# Mutating a nanobody against a tail terminator protein

The target, a tail terminator: MLLNDIAAYLQANGVGTVGTDIFLGQLPATPDNVAALFEYAGEPPDLHSNVEYPGLQVLVRNKNYAAGRQKIEQIRNVLHGLTETIVNGRRYLLIRARQSPEALPRDENGRAIFVCNFRVIKEVD

The starting nanobody (VHH): QLQLVESGGGLVQAGGSMRLSCAASRNISYMIVGWHRQAPGKQRELVAKIGDEVPNYADSVKGRFTISRDNTKNTVYLQMNSLKVEDTAVYYCAAFLPALDEEYWGQGTQVTVSS

Backbone model:
């Protein structure tokens, strides 16, 4: 599944630890400093039997703006430009950032929030 | 804190075309954007949405309507061709950020298709 594959890849590349500061499908209230992965824009109709085009949204929250900016940029650099790579037993043909990471308004506790969206081309599960 | 303002609605004859615009008060490039409509006495329904390069359409408008976005202008468009009387509705612009459970709606613009 997309989110599990990406989370494992980020952990393997030193971004963080799944279940500690990398979360799937949710943005928990704690800890303050996290990355969260979400499905974005859904899957298109199947054009090929073995290939799908999911969207990935990555959110970074951090009490410190500069640390949060560094984290979302790290994630973008790790993911952007990935091609023909086996991730968690599935073939990923392409991962491409849709834009540069964007800072959102701070949350209700004053924590910095960043977002980056990715187009993904991958082998079906 | 995000405002969406629709424009371009009005009266059009069946078979005609109309382009709706939705201006956002700030950057919405990271959001799923779309159009919904509500005809008199009916529930609001999705017309079109786009989050990445591939838009999604309701079956009733496929091949006639085209959604697009210009992120440099923070604007979403709906090109409506081959309009039918059943397309008569209030059209709402919407923007969603699912990760933060945020949704924003415009006030709506009336589209009336006459025979």
């Amino acid at each position: 599944m997309l989110l599990n594959d990406i989370a494992a890849y980020l952990q393997a590349n030193g971004v963080g630890t799944v279940g500690t500061d990398i979360f799937l499908g949710q943005l928990p209230a704690t800890p303050d400093n996290v990355a969260a992965l979400f499905e974005y824009a859904g899957e298109p109709p199947d054009l090929h039997s073995n290939v799908e085009y999911p969207g990935l949204q990555v959110l970074v929250r951090n009490k410190n703006y500069a640390a949060g900016r560094q984290k979302i940029e790290q994630i973008r650099n790790v993911l952007h430009g990935l091609t023909e790579t086996i991730v968690n037993g599935r073939r990923y043909l392409l991962i491409r950032a849709r834009q540069s990471p964007e800072a959102l308004p701070r949350d209700e506790n004053g924590r910095a929030i960043f977002v980056c969206n990715f187009r993904v081309i991958k082998e079906v599960d | 804190q995000l405002q969406l303002v629709e424009s371009g609605g009005g009266l059009v004859q069946a078979g005609g075309s109309m382009r709706l615009s939705c201006a956002a008060s700030r950057n919405i490039s990271y959001m799923i954007v779309g159009w919904h409509r509500q005809a008199p006495g009916k529930q609001r329904e999705l017309v079109a949405k786009i989050g990445d390069e591939v838009p999604n359409y309701a079956d009733s408008v496929k091949g006639r309507f085209t959604i697009s976005r210009d992120n440099t202008k923070n604007t979403v468009y709906l090109q409506m061709n081959s309009l039918k009387v059943e397309d008569t509705a209030v059209y709402y612009c919407a923007a969603f950020l699912p990760a933060l459970d945020e949704e924003y709606w415009g006030q709506g613009t009336q589209v009336t298709v006459s025979s």

The site spans target strand residues F38, Y40, Q57, L59, V115 and N117, together with neighboring loops. In the nanobody's first binding loop, CDR1, the backbone of Y30 hydrogen-bonds to target Q57 and N117. CDR2 brings acidic side chains near target R96 and R98, while CDR3 meets the hydrophobic target residues F38 and L59.

All structures and outcomes here are computed predictions, plausible but untested by experiment. Each step mutates the best design so far, called the incumbent, and is compared with it. Numbering runs sequentially along each chain and follows no antibody scheme. Residues belong to the nanobody unless marked as the target's.

## Step 1: D52→W

D52, in CDR2, rests against target R98. With tryptophan there, predicted affinity is lower, and no reliable binding pose emerges. A bulky neutral ring probably suits this arginine's surroundings less well than a small acid does.

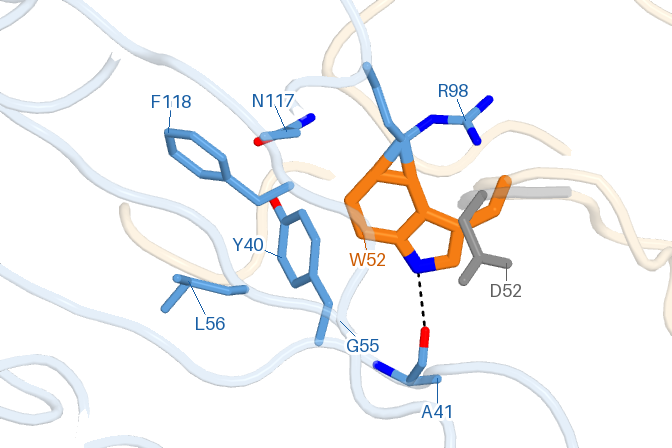
D52→W near target Y40, R98 and N117, with the old side chain gray, the new one orange and target residues blue. The close-ups each come from a single predicted structure, whose polar contacts are dashed; the text goes by what most predictions agree on, which may be fewer bonds.

## Step 2: E53→D

E53, also in CDR2, forms a salt bridge with target R96 and lies against target R98. Shortening it leaves predicted affinity about the same, so the starting design stays. D53 bridges to both arginines and the A99 backbone bonds to target Q57, but contacts with target V115 and Y40 are lost. These changes may cancel out.

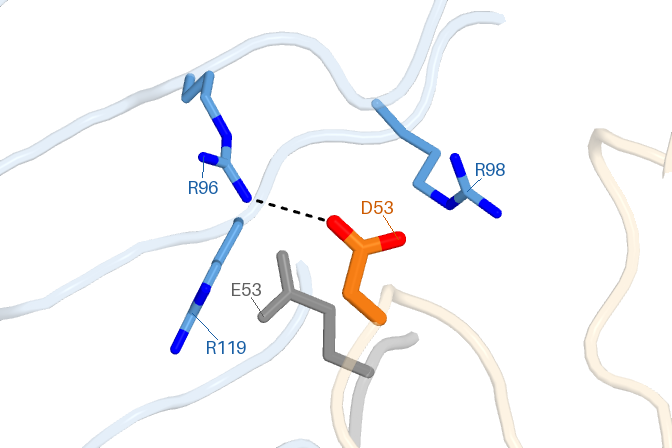
E53→D beside target R96, R98 and R119.

## Step 3: N27→K + S29→L + A99→M

In CDR1, N27 hydrogen-bonds to target E102, and the S29 backbone to target Q99. In CDR3, A99 touches target F38 and L59. The variant has lower predicted affinity and cannot be placed with confidence. Methionine may crowd the strands, although any of the three mutations could be responsible.

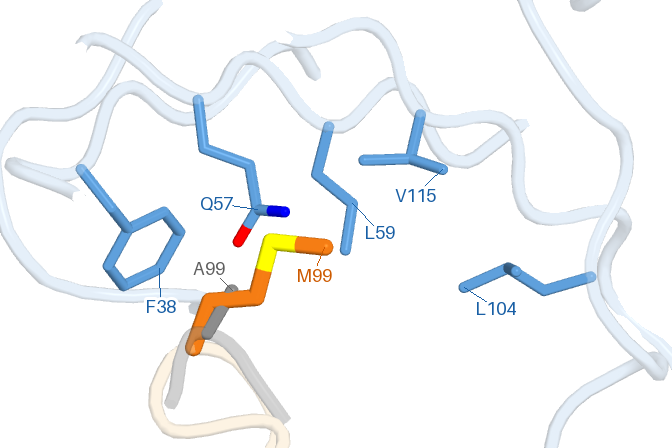
A99→M among target F38, Q57 and L59.

## Step 4: E53→A

Alanine removes the acid that sits by target R96 and R98. Predicted affinity is lower, and the pose becomes uncertain. Since aspartate is tolerated, negative charge near these arginines seems to matter more than side-chain length.

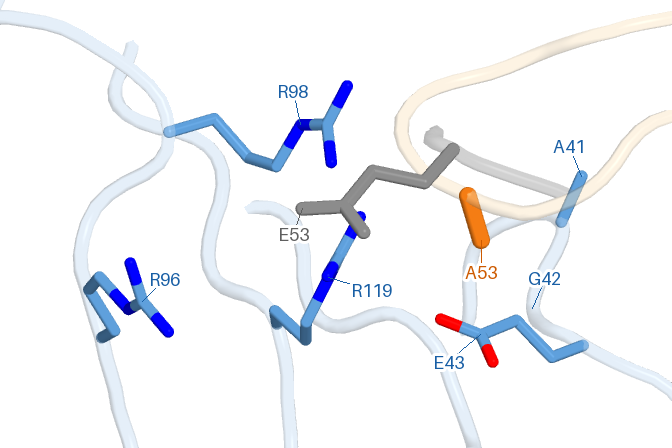
E53→A near target E43, R96 and R98.

## Step 5: Y30→W

Besides making its backbone bonds, Y30 lies against target E102, L104 and V115. Predicted affinity is essentially unchanged, and the mutation is not kept. W30 preserves those contacts, while elsewhere hydrogen bonds form to target G42, R98 and Q99 and the M31 bond to target Y40 disappears. The tyrosine hydroxyl appears dispensable.

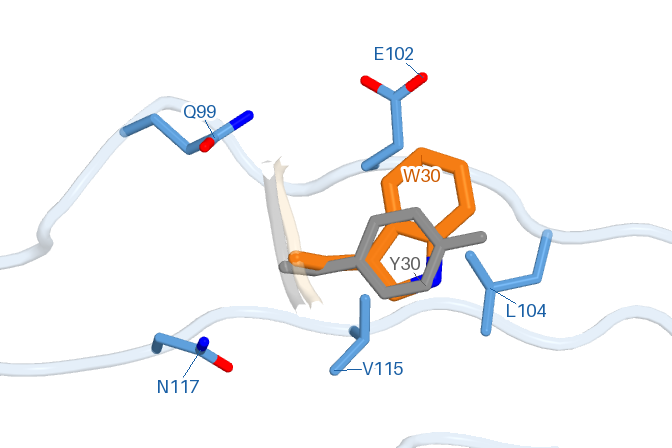
Y30→W with target E102, L104, V115 and N117.

## Step 6: G51→Q + E53→D

G51, in CDR2, only grazes target Y40 and A41, and E53 pairs with target R96. The two mutations leave predicted affinity about level, and neither is kept. Q51 settles against target Y40 and A41, and D52 bonds to target N117. However, D53 has no lasting contact, and M31 and I32 let go of target Y40, which may offset the gains.

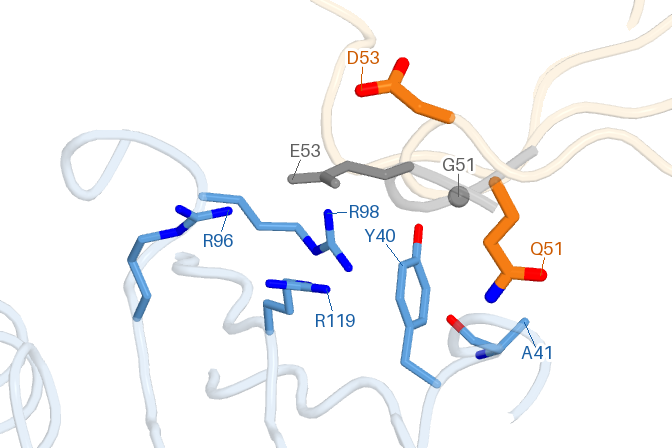
G51→Q + E53→D near target Y40, A41, R96 and R98.

## Step 7: I32→P + G51→Q + E53→D

The same pair is joined by a mutation at I32, a CDR1 residue touching target Y40. Predicted affinity again roughly matches that of the starting design, which remains the incumbent. P32 and D53 make no stable contact, while Q51 leans on target Y40 and D52 hydrogen-bonds to it. CDR2 seems to take over this tyrosine from CDR1 without net benefit.

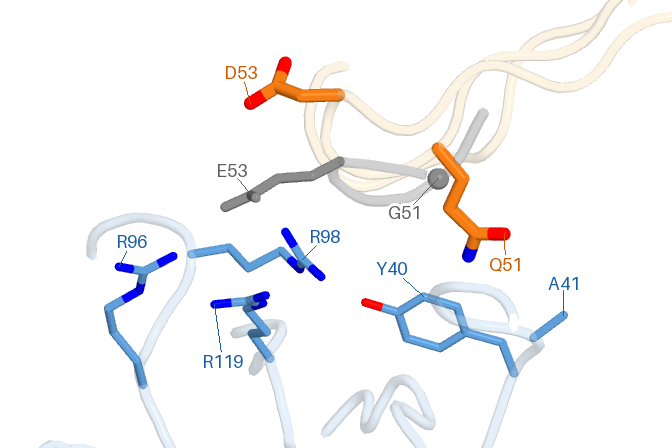
G51→Q + E53→D with target Y40, R96 and R98.

## Step 8: N27→I + D52→W

N27 bonds to target E102, and D52 adjoins target R98. Replacing both gives lower predicted affinity and no dependable pose. Step 1 suggests that tryptophan alone could account for this, so the effect of isoleucine is unknown.

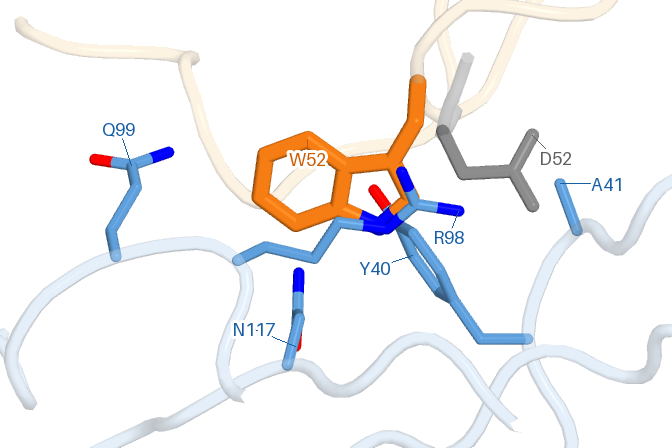
D52→W beside target Y40, R98 and Q99.

## Step 9: S29→F + G51→L

S29 bonds through its backbone to target Q99, and G51 skims target Y40 and A41. Predicted affinity comes out lower, with the binding geometry unresolved. The larger hydrophobic side chains may fit poorly, but their effects cannot be separated.

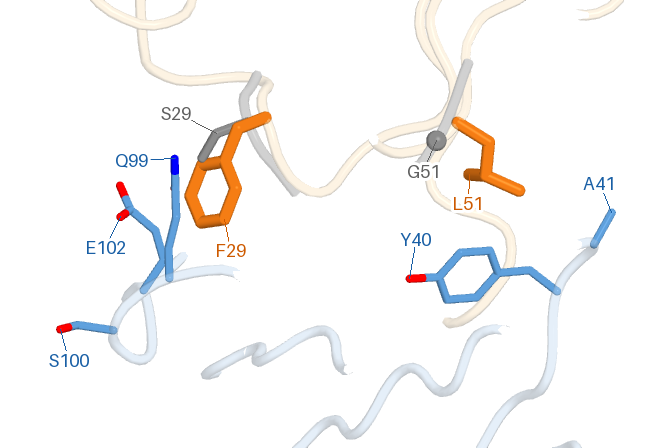
S29→F + G51→L near target Y40, A41, Q99 and E102.

## Step 10: Y30→I + E53→D + P98→L

Y30 covers target E102, L104 and V115, E53 pairs with target R96, and P98 in CDR3 has no regular partner. Predicted affinity is higher, and this variant becomes the incumbent.

I30 keeps the backbone bonds and fits against target L104, V115 and N117. L98 reaches target F38 and Y40. D53 forms a salt bridge with target R98 but approaches the like-charged target E43. In addition, D52 bonds to target Y40 as M31 and I32 release it, and the A99 backbone bonds to target Q57. Burying leucine against aromatic rings is a plausible source of the gain, especially as E53→D alone is neutral, but no variant isolates it.

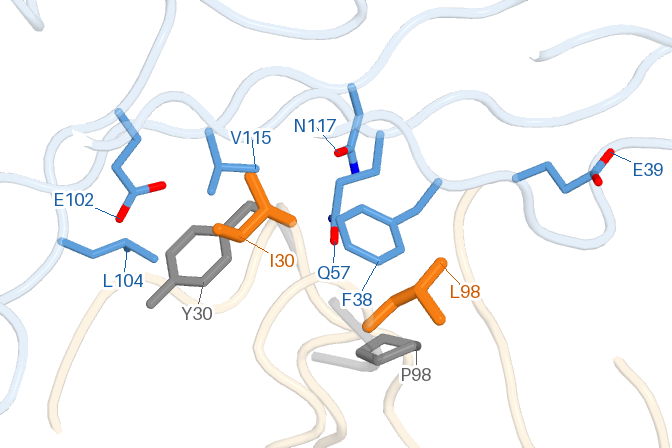
Y30→I + P98→L with target F38, Q57, L104 and V115.

## Step 11: G51→Q

In the new incumbent, G51 has no persistent target contact. Glutamine brings higher predicted affinity and is carried forward. Q51 lies against target Y40, while D53 loses both its bridge to target R98 and its proximity to target E43. Added packing and reduced repulsion may both help. Steps 6 and 7 include this glutamine without a gain, so its value seems to depend on the surrounding residues.

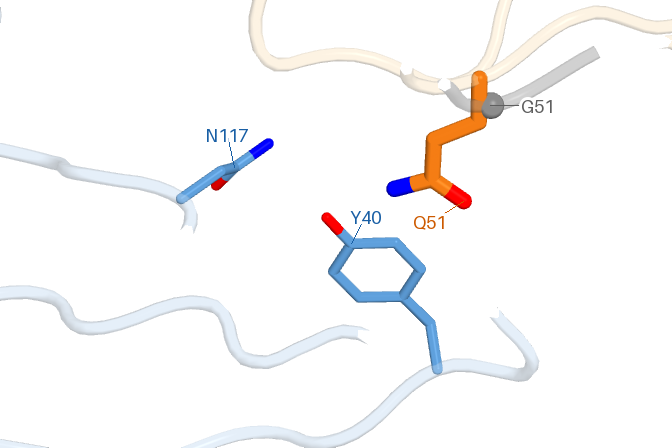
G51→Q beside target Y40 and N117.

## Step 12: D52→T + L98→V + L100→N

D52 now hydrogen-bonds to target Y40 and forms a salt bridge with target R98. L98 touches target F38 and Y40, and L100 touches target L59. Predicted affinity is much lower, and no trustworthy pose remains. Losing a charge and hydrophobic bulk together probably weakens both the CDR2 and CDR3 contacts.

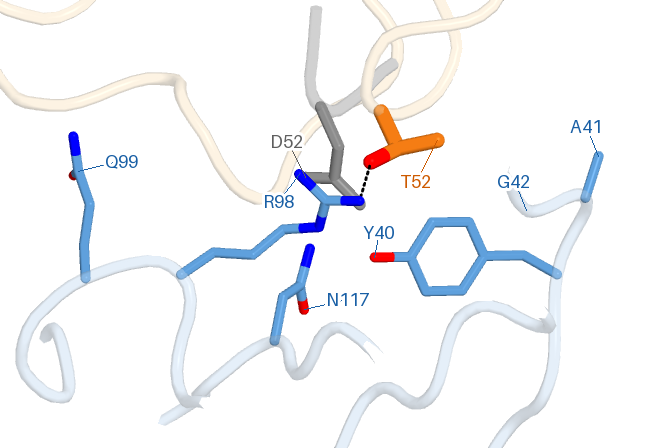
D52→T near target Y40, R98 and N117.

## Step 13: V33→T + E102→A + E103→T

None of these nanobody residues, V33 in CDR1 or E102 and E103 in CDR3, consistently touches the target. The variant shows higher predicted affinity, and all three mutations are kept. The new residues make no stable contacts either, so contacts do not explain the gain. Reduced negative charge or altered loop preferences might contribute.

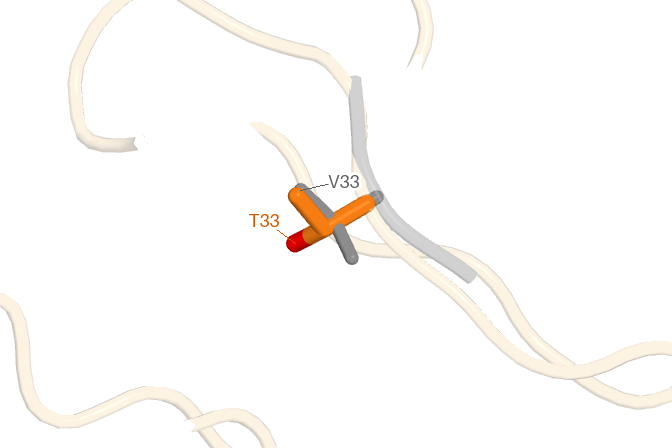
V33→T, with no target residue near enough to be drawn.

## Step 14: A99→L

A99 nestles against target F38, Q57 and L59, with its backbone bonded to that glutamine. With leucine, predicted affinity is much lower and the pose is uncertain. Both side chains are hydrophobic, so size is the likely problem: a methyl group may let the backbone approach the strands more closely.

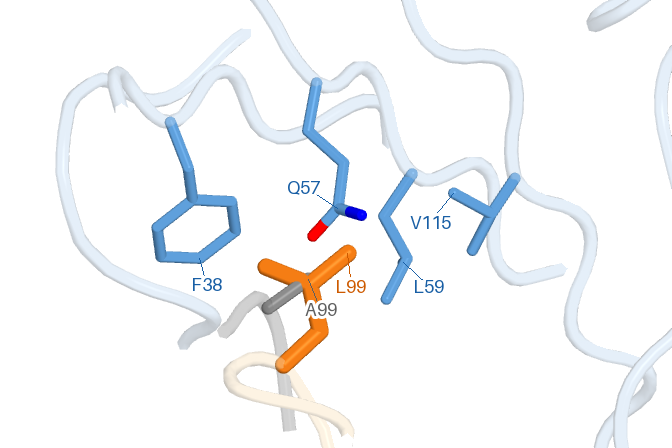
A99→L among target F38, Q57, L59 and V115.

## Step 15: I30→N + L97→S

I30 contacts target Q99, L104, V115 and N117, whereas L97 in CDR3 just brushes target Q57 and L104. The polar pair gives much lower predicted affinity and no reliable placement. Tyrosine, tryptophan and isoleucine are all accepted at position 30, suggesting a need for hydrophobic surface there, though L97→S may also contribute.

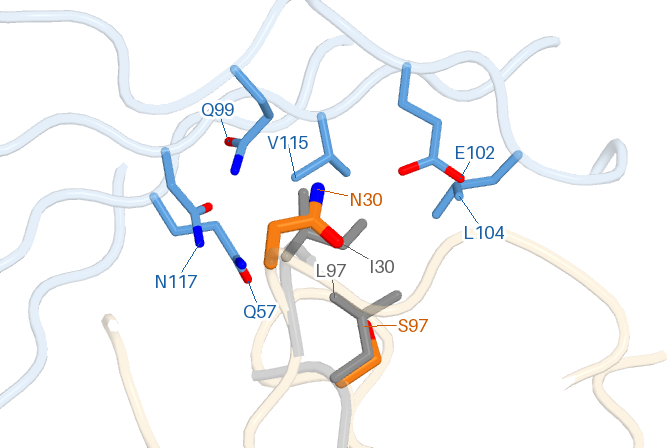
I30→N + L97→S laid onto the earlier design's pose, near target Q57, L104 and V115.

## Step 16: S29→T + D52→S + A99→T

S29 lightly touches target Q99, E102 and N117. D52 engages target Y40 and R98, and A99 sits against target F38, Q57 and L59. Predicted affinity is far lower, and the complex is poorly defined. Loss of the acid and branching at position 99 are both plausible causes.

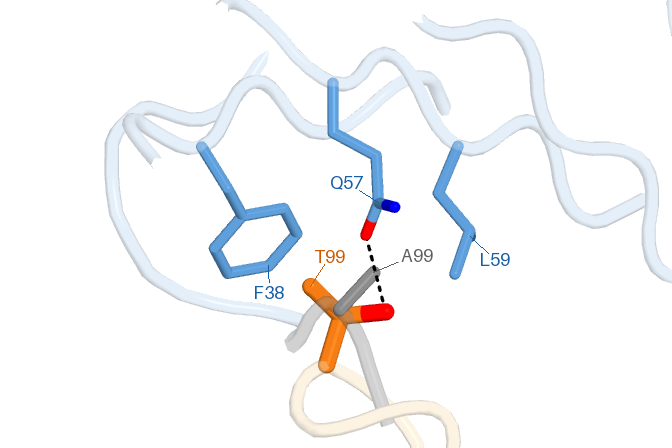
A99→T beside target F38, Q57 and L59.

## Step 17: N27→K + L98→I + A99→Y

N27 rests on target E102, L98 on target F38 and Y40, and A99 on target F38, Q57 and L59. This combination has much lower predicted affinity.

K27 gains a salt bridge with target E102, and I98 and Y99 both contact the target strands. Yet I30 loses its backbone bond to target N117 and its contact with target Q99, and L100 leaves target L59. The large tyrosine may wedge the surfaces apart, so that new contacts come at the cost of more useful ones.

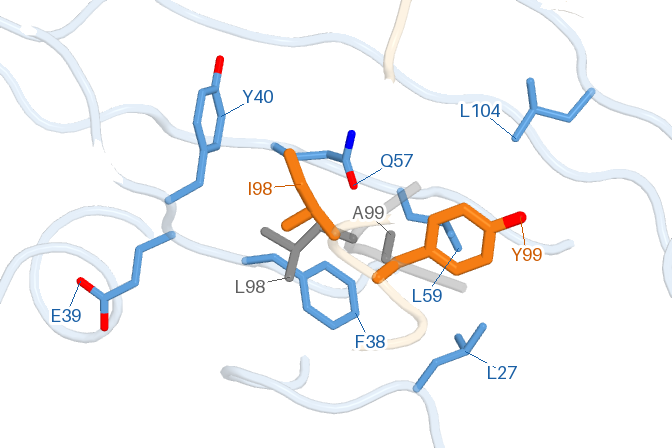
A99→Y + L98→I with target F38, Y40, L59 and L104.

## Step 18: S29→G + F96→Y + L98→P

S29 makes only glancing contacts, F96 in CDR3 makes none that persist, and L98 covers target F38 and Y40. Predicted affinity is far lower, with no convincing pose. Restoring proline probably removes the packing gained in step 10, although the other mutations may share responsibility.

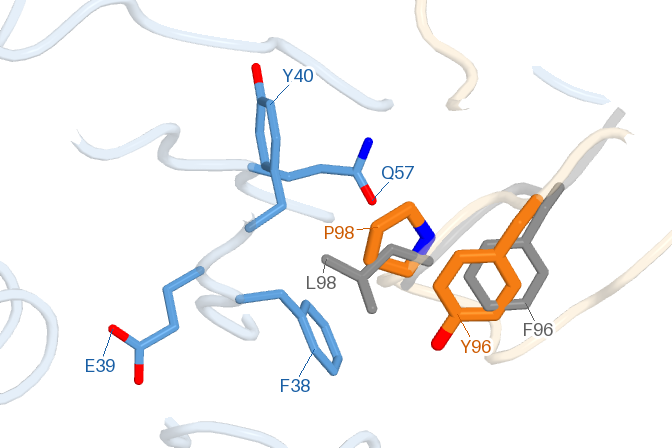
L98→P + F96→Y near target F38, E39, Y40 and Q57.

## Step 19: M31→Y + I32→E

In the incumbent, still the design from step 13, neither CDR1 residue has a lasting target contact. Predicted affinity is higher, and both mutations are retained. Y31 only grazes target L104 and E32 has no stable partner, so the contacts offer little explanation.

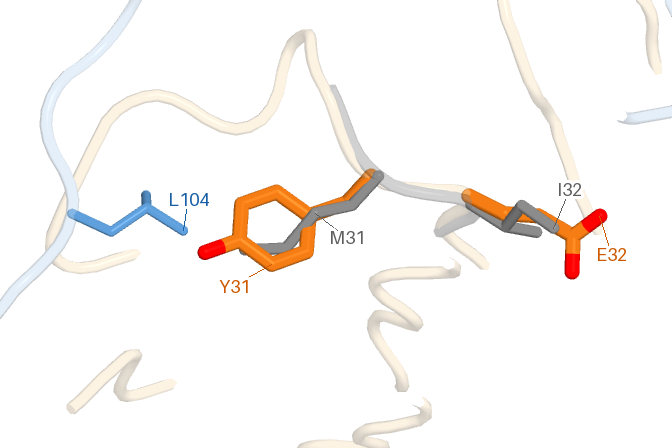
M31→Y + I32→E near target L104.

## The resulting design

The best design overall is the one from step 19: QLQLVESGGGLVQAGGSMRLSCAASRNISIYETGWHRQAPGKQRELVAKIQDDVPNYADSVKGRFTISRDNTKNTVYLQMNSLKVEDTAVYYCAAFLLALDATYWGQGTQVTVSS

It carries Y30→I + M31→Y + I32→E + V33→T + G51→Q + E53→D + P98→L + E102→A + E103→T. Its predicted affinity is much higher than that of the starting nanobody, and its interface is modelled with confidence.

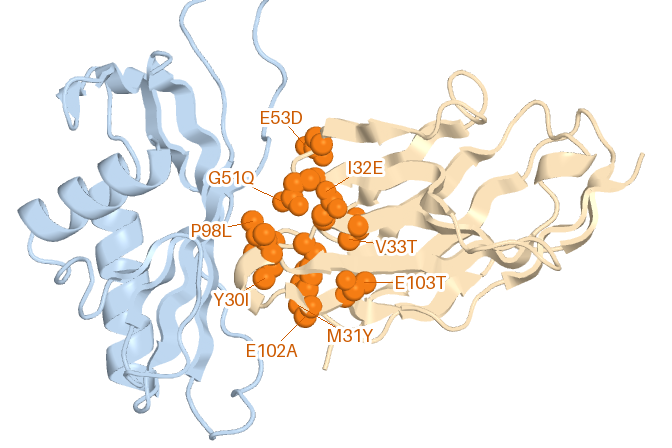
The whole final complex, with the target pale blue, the nanobody pale orange and side chains that differ from the start as orange spheres.

## What this target wants from a binder

The predictions favor a close hydrophobic fit around backbone hydrogen bonds. Position 30 suits a hydrophobic side chain, here isoleucine, against target L104 and V115, with its backbone bonded to target Q57 and N117. In CDR3, the favored arrangement is leucine at 98 over target F38 and Y40, a small alanine at 99 bonded through its backbone to target Q57, and leucine at 100 against target L59.

In CDR2, they favor glutamine at 51 against target Y40 and aspartate at 52 engaging target Y40 and R98. An acid at 53 is preferred to alanine, although it has no stable contact in the final design. Along the target's loops, R26 meets target A103, L104 and P105, N27 touches target E102, and S29 bonds to target Q99.

The clearest things to avoid are extra bulk at 99, tryptophan at 52 and alanine at 53. Combined mutations also argue, less directly, against small polar residues at 30 or 100 and against replacing S29 or L98. Residues with little or no target contact still deserve attention, since changing them can raise predicted affinity too.